Scientist: What is the target, and where does the nanobody sit on it?

Colleague: It is a bacterial DUF465 domain-containing protein. The modelled site covers two helical stretches and the loop between them. Every structure and outcome here reflects a computer prediction of the interface, and none is a laboratory measurement.

Scientist: The target sequence is: MVNSNSFGKLQVQLCELKLEERRVKSDITKLVKNKQMIDFYQAQQLNSQKASLKNKIQKLETLINPNIIA

The starting nanobody is: QVQLQESGGGLVQAGGSLRVSCAASGRIFRDSVMAWFRQAPGKEREFLAAMSSEGRTKYGDSVRGRFTISRDYAKNSVDLQLDGLRPEDTAVYYCAAIYPTNEGGELDFDLYWGQGTQVTVSS

In silico complex, binder last:
Amino acid sequence: MVNSNSFGKLQVQLCELKLEERRVKSDITKLVKNKQMIDFYQAQQLNSQKASLKNKIQKLETLINPNIIA
Amino acid sequence: QVQLQESGGGLVQAGGSLRVSCAASGRIFRDSVMAWFRQAPGKEREFLAAMSSEGRTKYGDSVRGRFTISRDYAKNSVDLQLDGLRPEDTAVYYCAAIYPTNEGGELDFDLYWGQGTQVTVSS
Repeated sequence: MVNSNSFGKLQVQLCELKLEERRVKSDITKLVKNKQMIDFYQAQQLNSQKASLKNKIQKLETLINPNIIA
Repeated sequence: QVQLQESGGGLVQAGGSLRVSCAASGRIFRDSVMAWFRQAPGKEREFLAAMSSEGRTKYGDSVRGRFTISRDYAKNSVDLQLDGLRPEDTAVYYCAAIYPTNEGGELDFDLYWGQGTQVTVSS
């Protein structure tokens, strides 16, 4: 069981990762709504960032709540 | 399942022409931004041309009006006409697609790449 100080730091880190994930998803939405040709380089970068954030969030959620494993 | 299939590559003499085609599923063909890239050995993948689902086009600086992207609605393919070919155009030519998605009201995309078709230009 993590102590209250360590648990609080983990929860802040998770919140920060989720905020960053929201920013990346917002950028993806803007890219998709663009009526002109989409920059494939930007699309690849956003996909990579989203996948990395999803992985980091899942690992941290598992650390905080070990029984969430699917 | 192969979502994009390139064809039409081959050997051609310098100064010649070649047409490469990218067949796509009906959904991907209708709704995607479709693009062509190429990659020569030891070089980074290079953007050549793209066409939006509404028919708007963009070309890479290196093609200088020698290449033309078009859609073939009878075949559900996006074609790249390669004119004035030079030995330095020798590469594997790749088709790509950005297919927009809507997951629970959230706009996203899927990115597809074909397997590539070899174009070889002899002197």

Numbering runs sequentially along each chain, without an antibody scheme. What touches what?

Colleague: The binder's Val33, Ala35, Phe37, Ala96, Ile98 and Leu111 gather around target Phe40. In CDR3, the third binding loop, Leu107 and Phe109 lie against the target's helices, and Asp108 forms a salt bridge with target Lys50. Arg56 in CDR2 meets target Gln36.

Scientist: What does the swap F109Y do in CDR3?

Colleague: Predicted affinity is lower, so the starting design remains the running best. Phe109 nestles among target Ile28, Leu31, Val32, Ala43 and Asn47. Tyrosine adds a hydroxyl in these mostly nonpolar surroundings, but the variant cannot be placed reliably, so the cause is unclear.

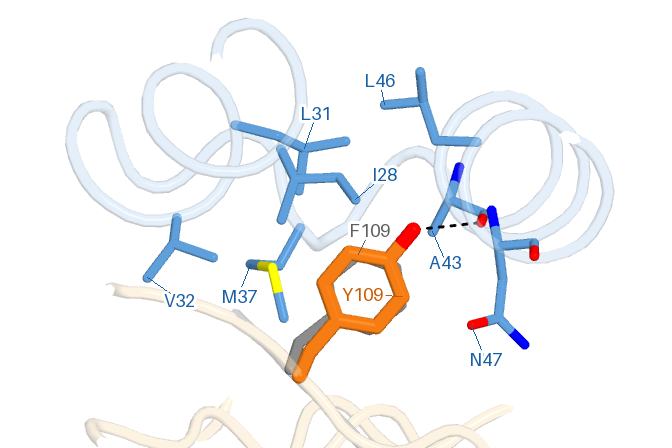
F109Y, with the old side chain gray, the new one orange and target residues, including Ile28, Ala43 and Asn47, blue. Only one of the repeated predictions is pictured each time, with dashes for its possible hydrogen bonds; only those that persist from model to model count as bonds in the text.

Scientist: How does R56L+P100F+L107I fare?

Colleague: It is strongly disfavored by the calculation and is dropped. Originally, Arg56 rests on target Gln36, Pro100 grazes Val32, and Leu107 lies along Thr29, Val32 and Lys33. The swaps remove a charge from CDR2 and reshape CDR3, but there is no dependable model to show what goes amiss.

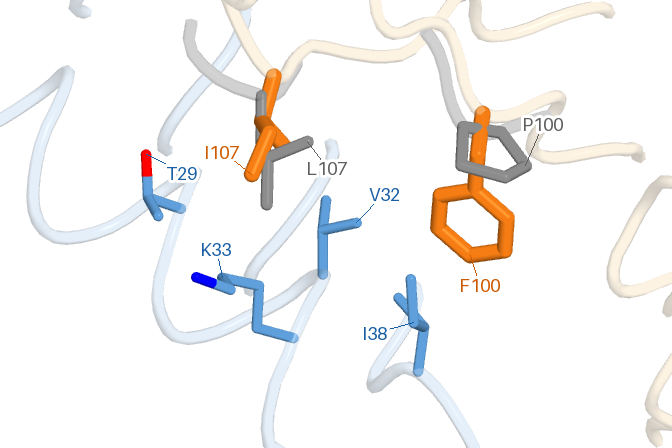
L107I and P100F beside target Thr29, Val32, Lys33 and Ile38.

Scientist: And P100F+D108G, both in CDR3?

Colleague: That pair is expected to hurt, and it is set aside. Phe100 makes fuller contact with target Val32 than proline does, but Gly108 gives up the salt bridge to target Lys50 and only brushes Ile28 and Val32. Losing the charge pair may outweigh the added packing.

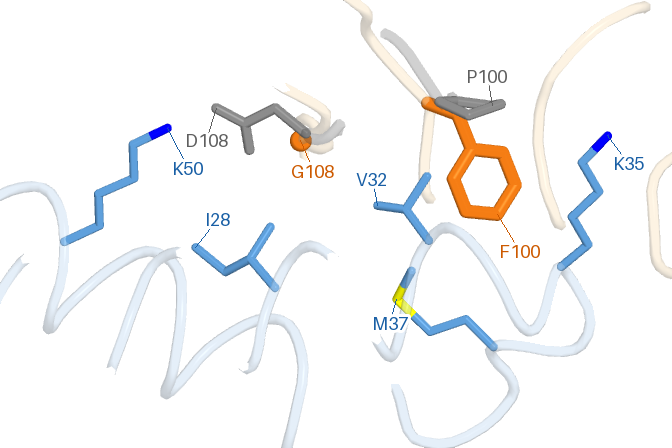
D108G and P100F with target Ile28, Val32 and Lys50.

Scientist: What about V33S+M51L, in CDR1 and CDR2?

Colleague: Predicted affinity is higher, and this becomes the running best. Val33 touches target Ile38 and Phe40, whereas Ser33 touches Met37 and Phe40. Leu51 just reaches target Ile38, where Met51 has no consistent partner. A small polar residue may fit better against the target's loop, though this round cannot separate the swaps.

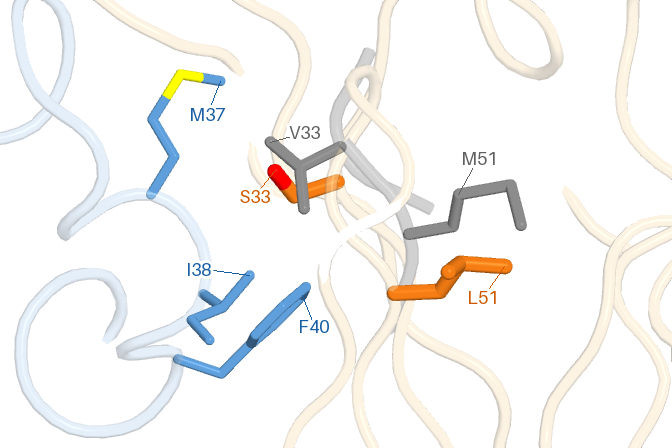
V33S and M51L near target Met37, Ile38 and Phe40.

Scientist: What does F109Y do on this background?

Colleague: It is computed to be unfavorable, so Phe109 stays. Tyr109 keeps the same neighbors and adds hydrogen bonds to target Asn47 and the backbone of Ala43. Those contacts do not explain the decline, although burying a hydroxyl generally carries a cost in lost bonds to water.

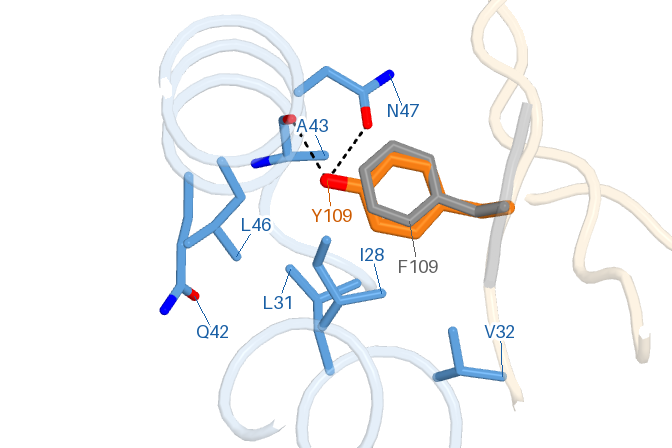
F109Y among target Ile28, Leu31, Val32, Ala43 and Asn47.

Scientist: How about M34L+R56D+E106Y, with a swap in each binding loop?

Colleague: Predicted affinity is lower, and none is kept. Leu34, like methionine, only skims target Phe40. Asp56 grazes target Ile38, where Arg56 now lacks a steady partner, and Tyr106 leans more fully than glutamate on target Lys25. Contacts also grow elsewhere, so they offer no clear reason for the loss.

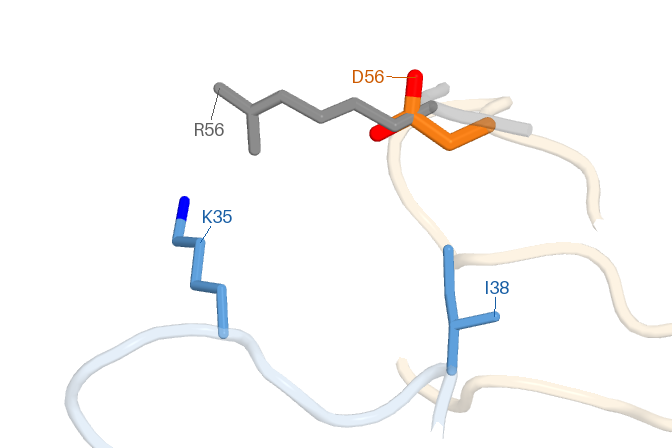
R56D near target Lys35 and Ile38.

Scientist: What comes of M34K+K58D+F109Y?

Colleague: It is expected to hurt badly, and the running best stands. Lys34 still hardly reaches target Phe40, binder position 58 in CDR2 shifts from target Ile38 to Met37, and Tyr109 repeats its hydrogen bonds. Position 34 usually points into a nanobody's core, so a charge there may be costly, as may the charge reversal at 58.

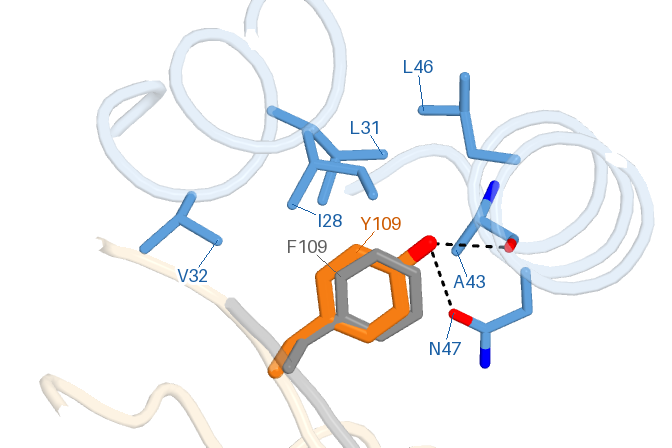
F109Y surrounded by target Ile28, Val32, Ala43, Leu46 and Asn47.

Scientist: And P100F+L107M+F109Y, all in CDR3?

Colleague: This is favored by the calculation and becomes the running best. Where Pro100 meets target Met37, Phe100 spans Val32, Lys35 and Met37. Met107 keeps leucine's contacts with target Thr29 and Lys33, leaves Val32, and hydrogen-bonds to Thr29 through its backbone. Tyr109 bonds to target Ala43 and Asn47. Elsewhere, binder Asp31 gains a salt bridge to target Lys35, while binder Glu54 and Arg56 engage Gln36.

Since F109Y alone is disfavored, its value may depend on its neighbors, but no single swap can take the credit.

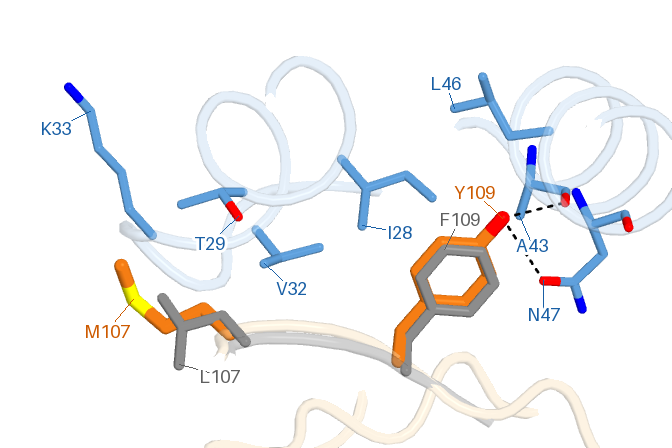
F109Y and L107M with target Thr29, Lys33, Ala43 and Asn47.

Scientist: What happens with A50V+M107Y?

Colleague: Predicted affinity is much lower, so both are discarded. Ala50 in CDR2 sits against target Ile38, and Met107 follows the helix at target Thr29 and Lys33. The variant has no trustworthy placement. Branching at 50 or a stiff ring at 107 could crowd these spots, but that is conjecture.

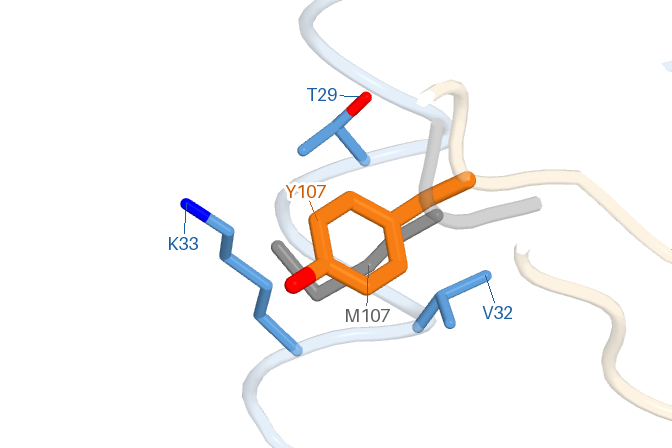
M107Y beside target Thr29, Val32 and Lys33.

Scientist: How does S33Y+A35S+A50I do, in CDR1 and CDR2?

Colleague: It is computed to be very unfavorable and is not kept. In the running best, Ser33 hydrogen-bonds to the backbone of target Met37, whereas Tyr33 rests on Ile38. Ser35 still meets target Phe40, and Ile50 reaches Phe40 as well as Ile38. The salt bridge from binder Asp31 disappears, suggesting that extra bulk shifts the fit against the target's loop.

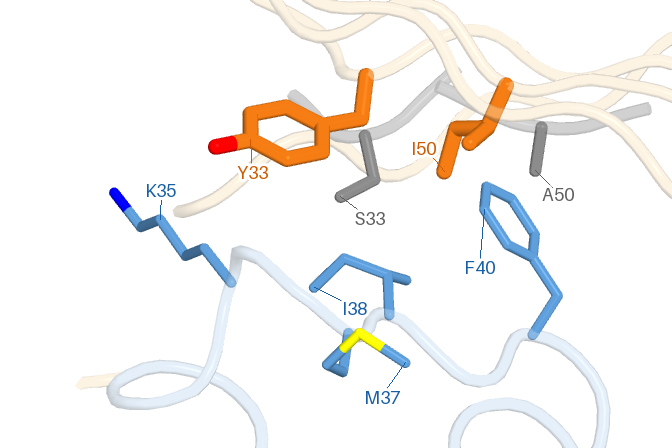
S33Y and A50I near target Lys35, Met37, Ile38 and Phe40.

Scientist: What about F100V alone?

Colleague: Predicted affinity is far lower, so Phe100 stays. Valine keeps target Val32 but loses Lys35 and Met37. Binder Asp31 also loses its salt bridge, Ser33 its hydrogen bond, and Ala50 its contact with target Ile38. This isolated swap suggests that the large ring both covers nonpolar surface and supports the neighboring contacts.

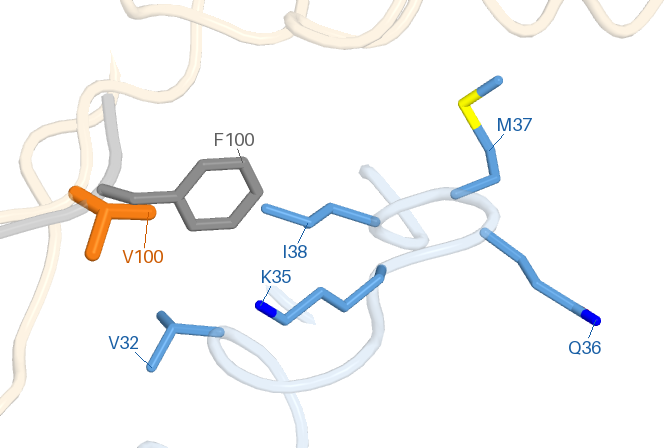
F100V against target Val32, Lys35 and Met37.

Scientist: And T57L+E106W, in CDR2 and CDR3?

Colleague: Predicted affinity is about unchanged, and the running best is retained. Leu57, like threonine, only brushes target Ile38. Trp106 spreads over target Arg22, Lys25 and Ser26, where glutamate just grazes Lys25. However, binder Ala50 loses target Ile38 and Tyr109 loses Val32 and Met37, so gains and losses may cancel.

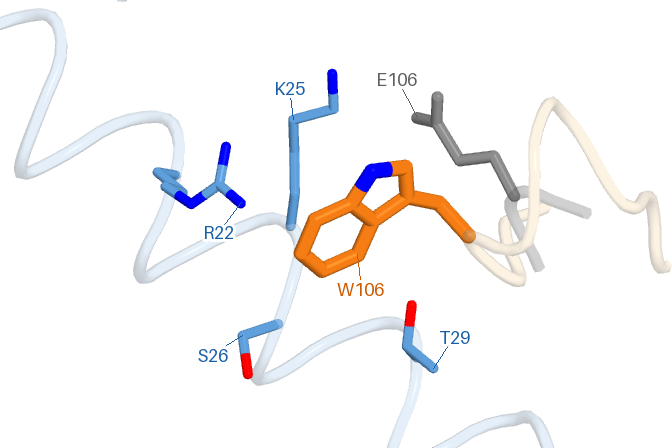
E106W beside target Arg22, Lys25, Ser26 and Thr29.

Scientist: How does the round with A35E+R56N+E106Y go?

Colleague: It is heavily disfavored by the calculation and is dropped. Glu35 still meets target Phe40, Asn56 bonds to target Gln36 but loses arginine's contact with Ile38, and Tyr106 finds no lasting partner. Binder Asp31 and Ser33 lose their polar links. Replacing a small alanine with a carboxylate against a nonpolar ring is a plausible cost, though it is not isolated.

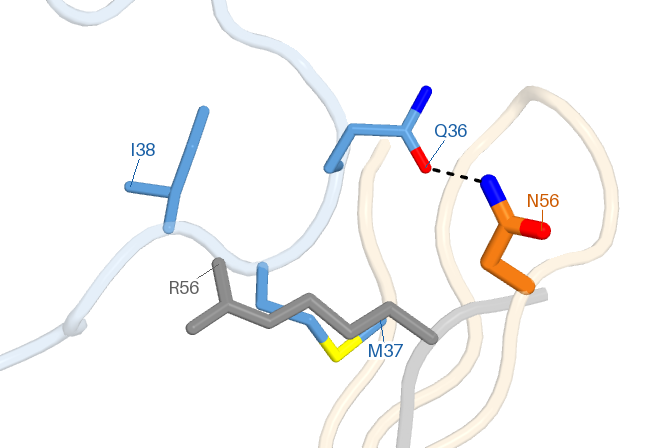
R56N near target Gln36, Met37 and Ile38.

Scientist: What does D31E+A96Y+Y109R do?

Colleague: It is expected to hurt greatly, and nothing carries forward. The swaps lengthen the acid paired with target Lys35, enlarge an alanine beside Phe40, and put a charge where an aromatic ring sits between the target's helices. Any could disturb the fit, but the modelled arrangement is too uncertain to give new contacts.

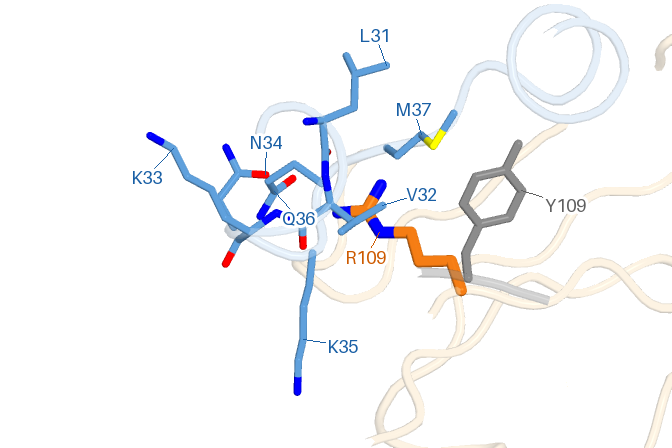
Y109R, with the variant laid onto the earlier design's pose, near target Leu31, Val32, Lys35 and Met37.

Scientist: What about S52T in CDR2?

Colleague: It is expected to help, and it joins the running best. Ser52 only skims target Lys35, Gln36 and Ile38, while Thr52 settles against Gln36 and Ile38. Binder Glu54 now hydrogen-bonds to target Gln36, and Lys58 takes over from Arg56 against Ile38. The added methyl group probably fills a small gap while preserving the hydroxyl.

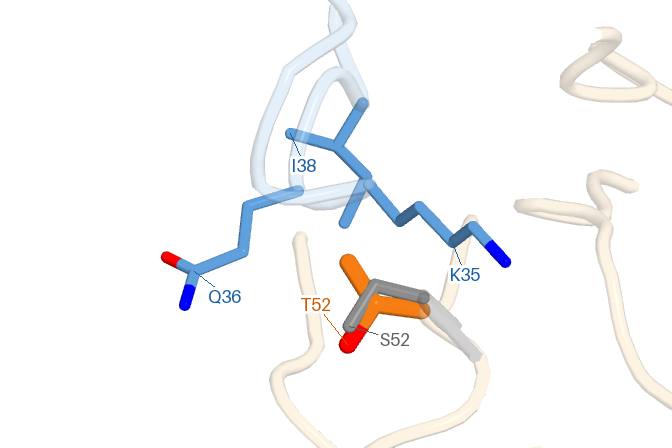
S52T with target Lys35, Gln36 and Ile38.

Scientist: And S33I+E54N?

Colleague: Predicted affinity is much lower, so neither stays. Ile33 touches target Met37, Ile38 and Phe40, but its side chain cannot make serine's bond to the Met37 backbone. Asn54 loses target Gln36, binder Ala50 and Thr52 slip from Ile38 to Met37, and the Asp31 salt bridge goes. More nonpolar contact seems a poor trade for these polar links.

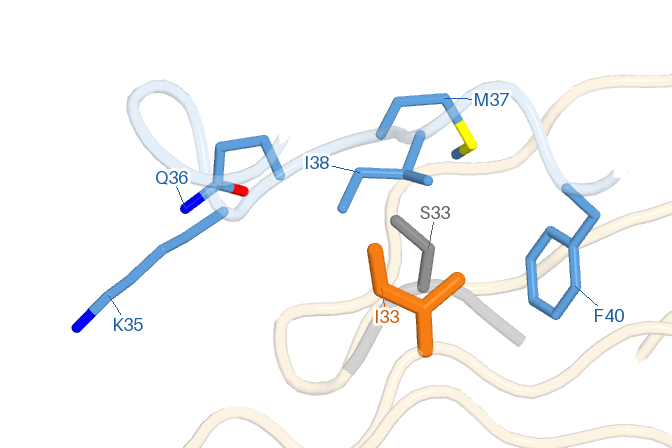
S33I beside target Met37, Ile38 and Phe40.

Scientist: How does R56F+F100Y+L111Q fare?

Colleague: It is computed to be unfavorable and is set aside. Phe56 rests on target Gln36 without arginine's bond to its backbone. Tyr100 keeps the ring's contacts and bonds to the target's Met37 backbone. In CDR3, Gln111 trades leucine's packing on target Phe40 and Gln44 for bonds to their backbones. These additions may not repay the losses, which include binder Glu54's bond to Gln36.

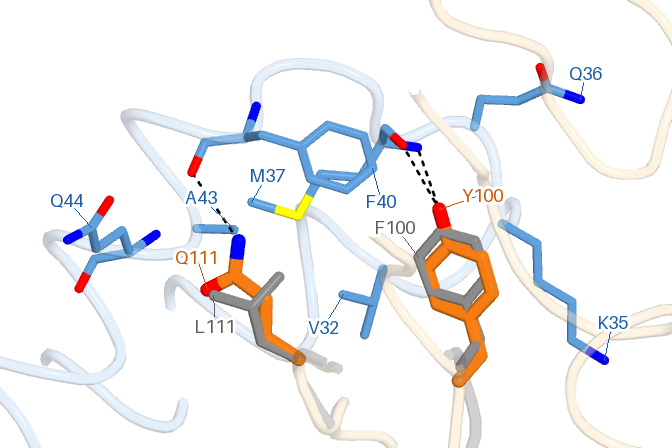
F100Y and L111Q with target Val32, Met37, Phe40 and Gln44.

Scientist: What comes of T52S+F100I+Y109F?

Colleague: The calculation disfavors it, and the running best holds. Ser52 meets target Met37 instead of Gln36 and Ile38. Ile100 keeps target Val32 but exchanges Lys35 and Met37 for Ile38, and Phe109 lacks tyrosine's hydrogen bonds. Binder Asp31 and Ser33 lose their polar links, as with F100V, which hints again at a supporting role for the ring at 100.

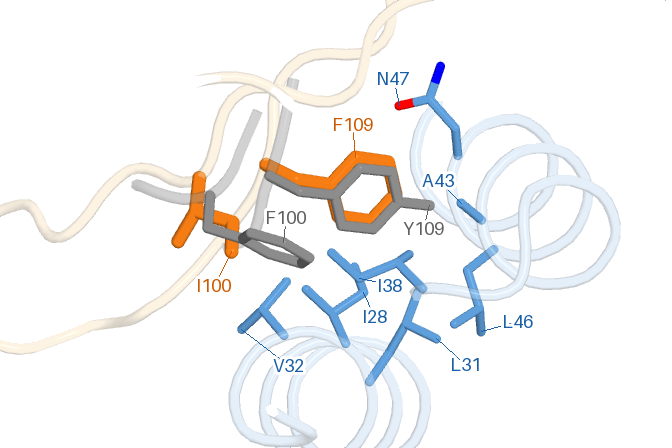
Y109F and F100I among target Ile28, Val32, Ile38, Ala43 and Asn47.

Scientist: And L51F+T52W+F100E?

Colleague: Predicted affinity is far lower, and the variant is dropped. Beforehand, Leu51 grazes target Ile38, Thr52 fits against Gln36 and Ile38, and Phe100 covers Val32, Lys35 and Met37. No reliable arrangement emerges afterward. Large rings in CDR2 may crowd the loop, and glutamate seems ill suited to the nonpolar surface under Phe100.

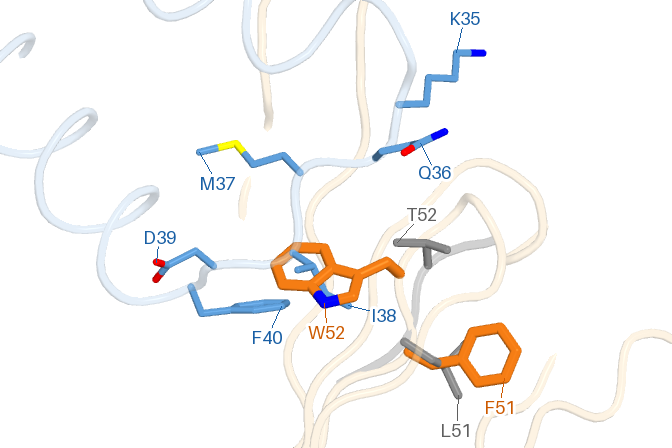
T52W and L51F, with the variant laid onto the earlier design's pose, near target Gln36, Met37, Ile38 and Phe40.

Scientist: Which design is best overall?

Colleague: The one carrying V33S+M51L+S52T+P100F+L107M+F109Y. Its predicted affinity is much higher than the starting design's, and its interface is modelled with moderate confidence. Its sequence is: QVQLQESGGGLVQAGGSLRVSCAASGRIFRDSSMAWFRQAPGKEREFLAALTSEGRTKYGDSVRGRFTISRDYAKNSVDLQLDGLRPEDTAVYYCAAIYFTNEGGEMDYDLYWGQGTQVTVSS

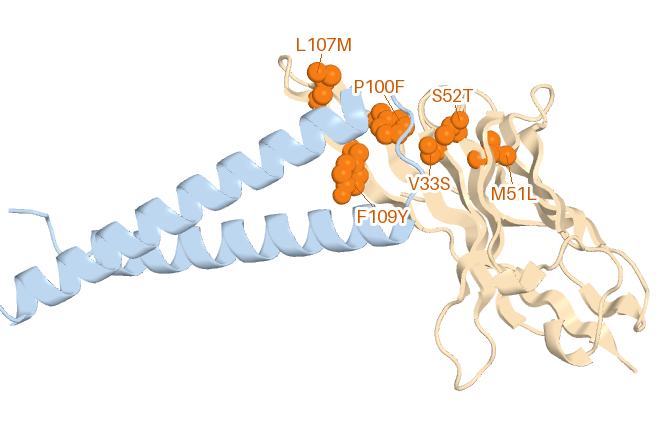
The whole final complex, with the target pale blue, the binder pale orange and the side chains that differ from the start as orange spheres.

Scientist: So what does this target want from a binder?

Colleague: The predictions favor a nonpolar cradle for target Phe40, built from the binder's small Ala35 and Ala96 together with Phe37, Ile98 and Leu111. They also favor an aromatic ring at binder position 100, covering target Val32, Lys35 and Met37. Along the helices, flexible Met107 meets target Thr29 and Lys33, and acidic Asp108 pairs with Lys50. Position 109 suits an aromatic ring, with tyrosine favored only alongside Phe100 and Met107.

Against the target's loop, the favored side chains are compact: Ser33 bonds to the Met37 backbone, while Ala50 and Thr52 meet Ile38. Around them, binder Asp31 pairs with target Lys35, and Glu54 and Arg56 bond to Gln36.

The calculations argue against shrinking Phe100. From combined swaps, and so less certainly, they also discourage bulk at binder positions 33, 50, 52 and 96, charge at 34, 35, 100 and 109, and removing Asp108. Added contacts tend to bring no predicted gain when they displace the existing links to the target's loop.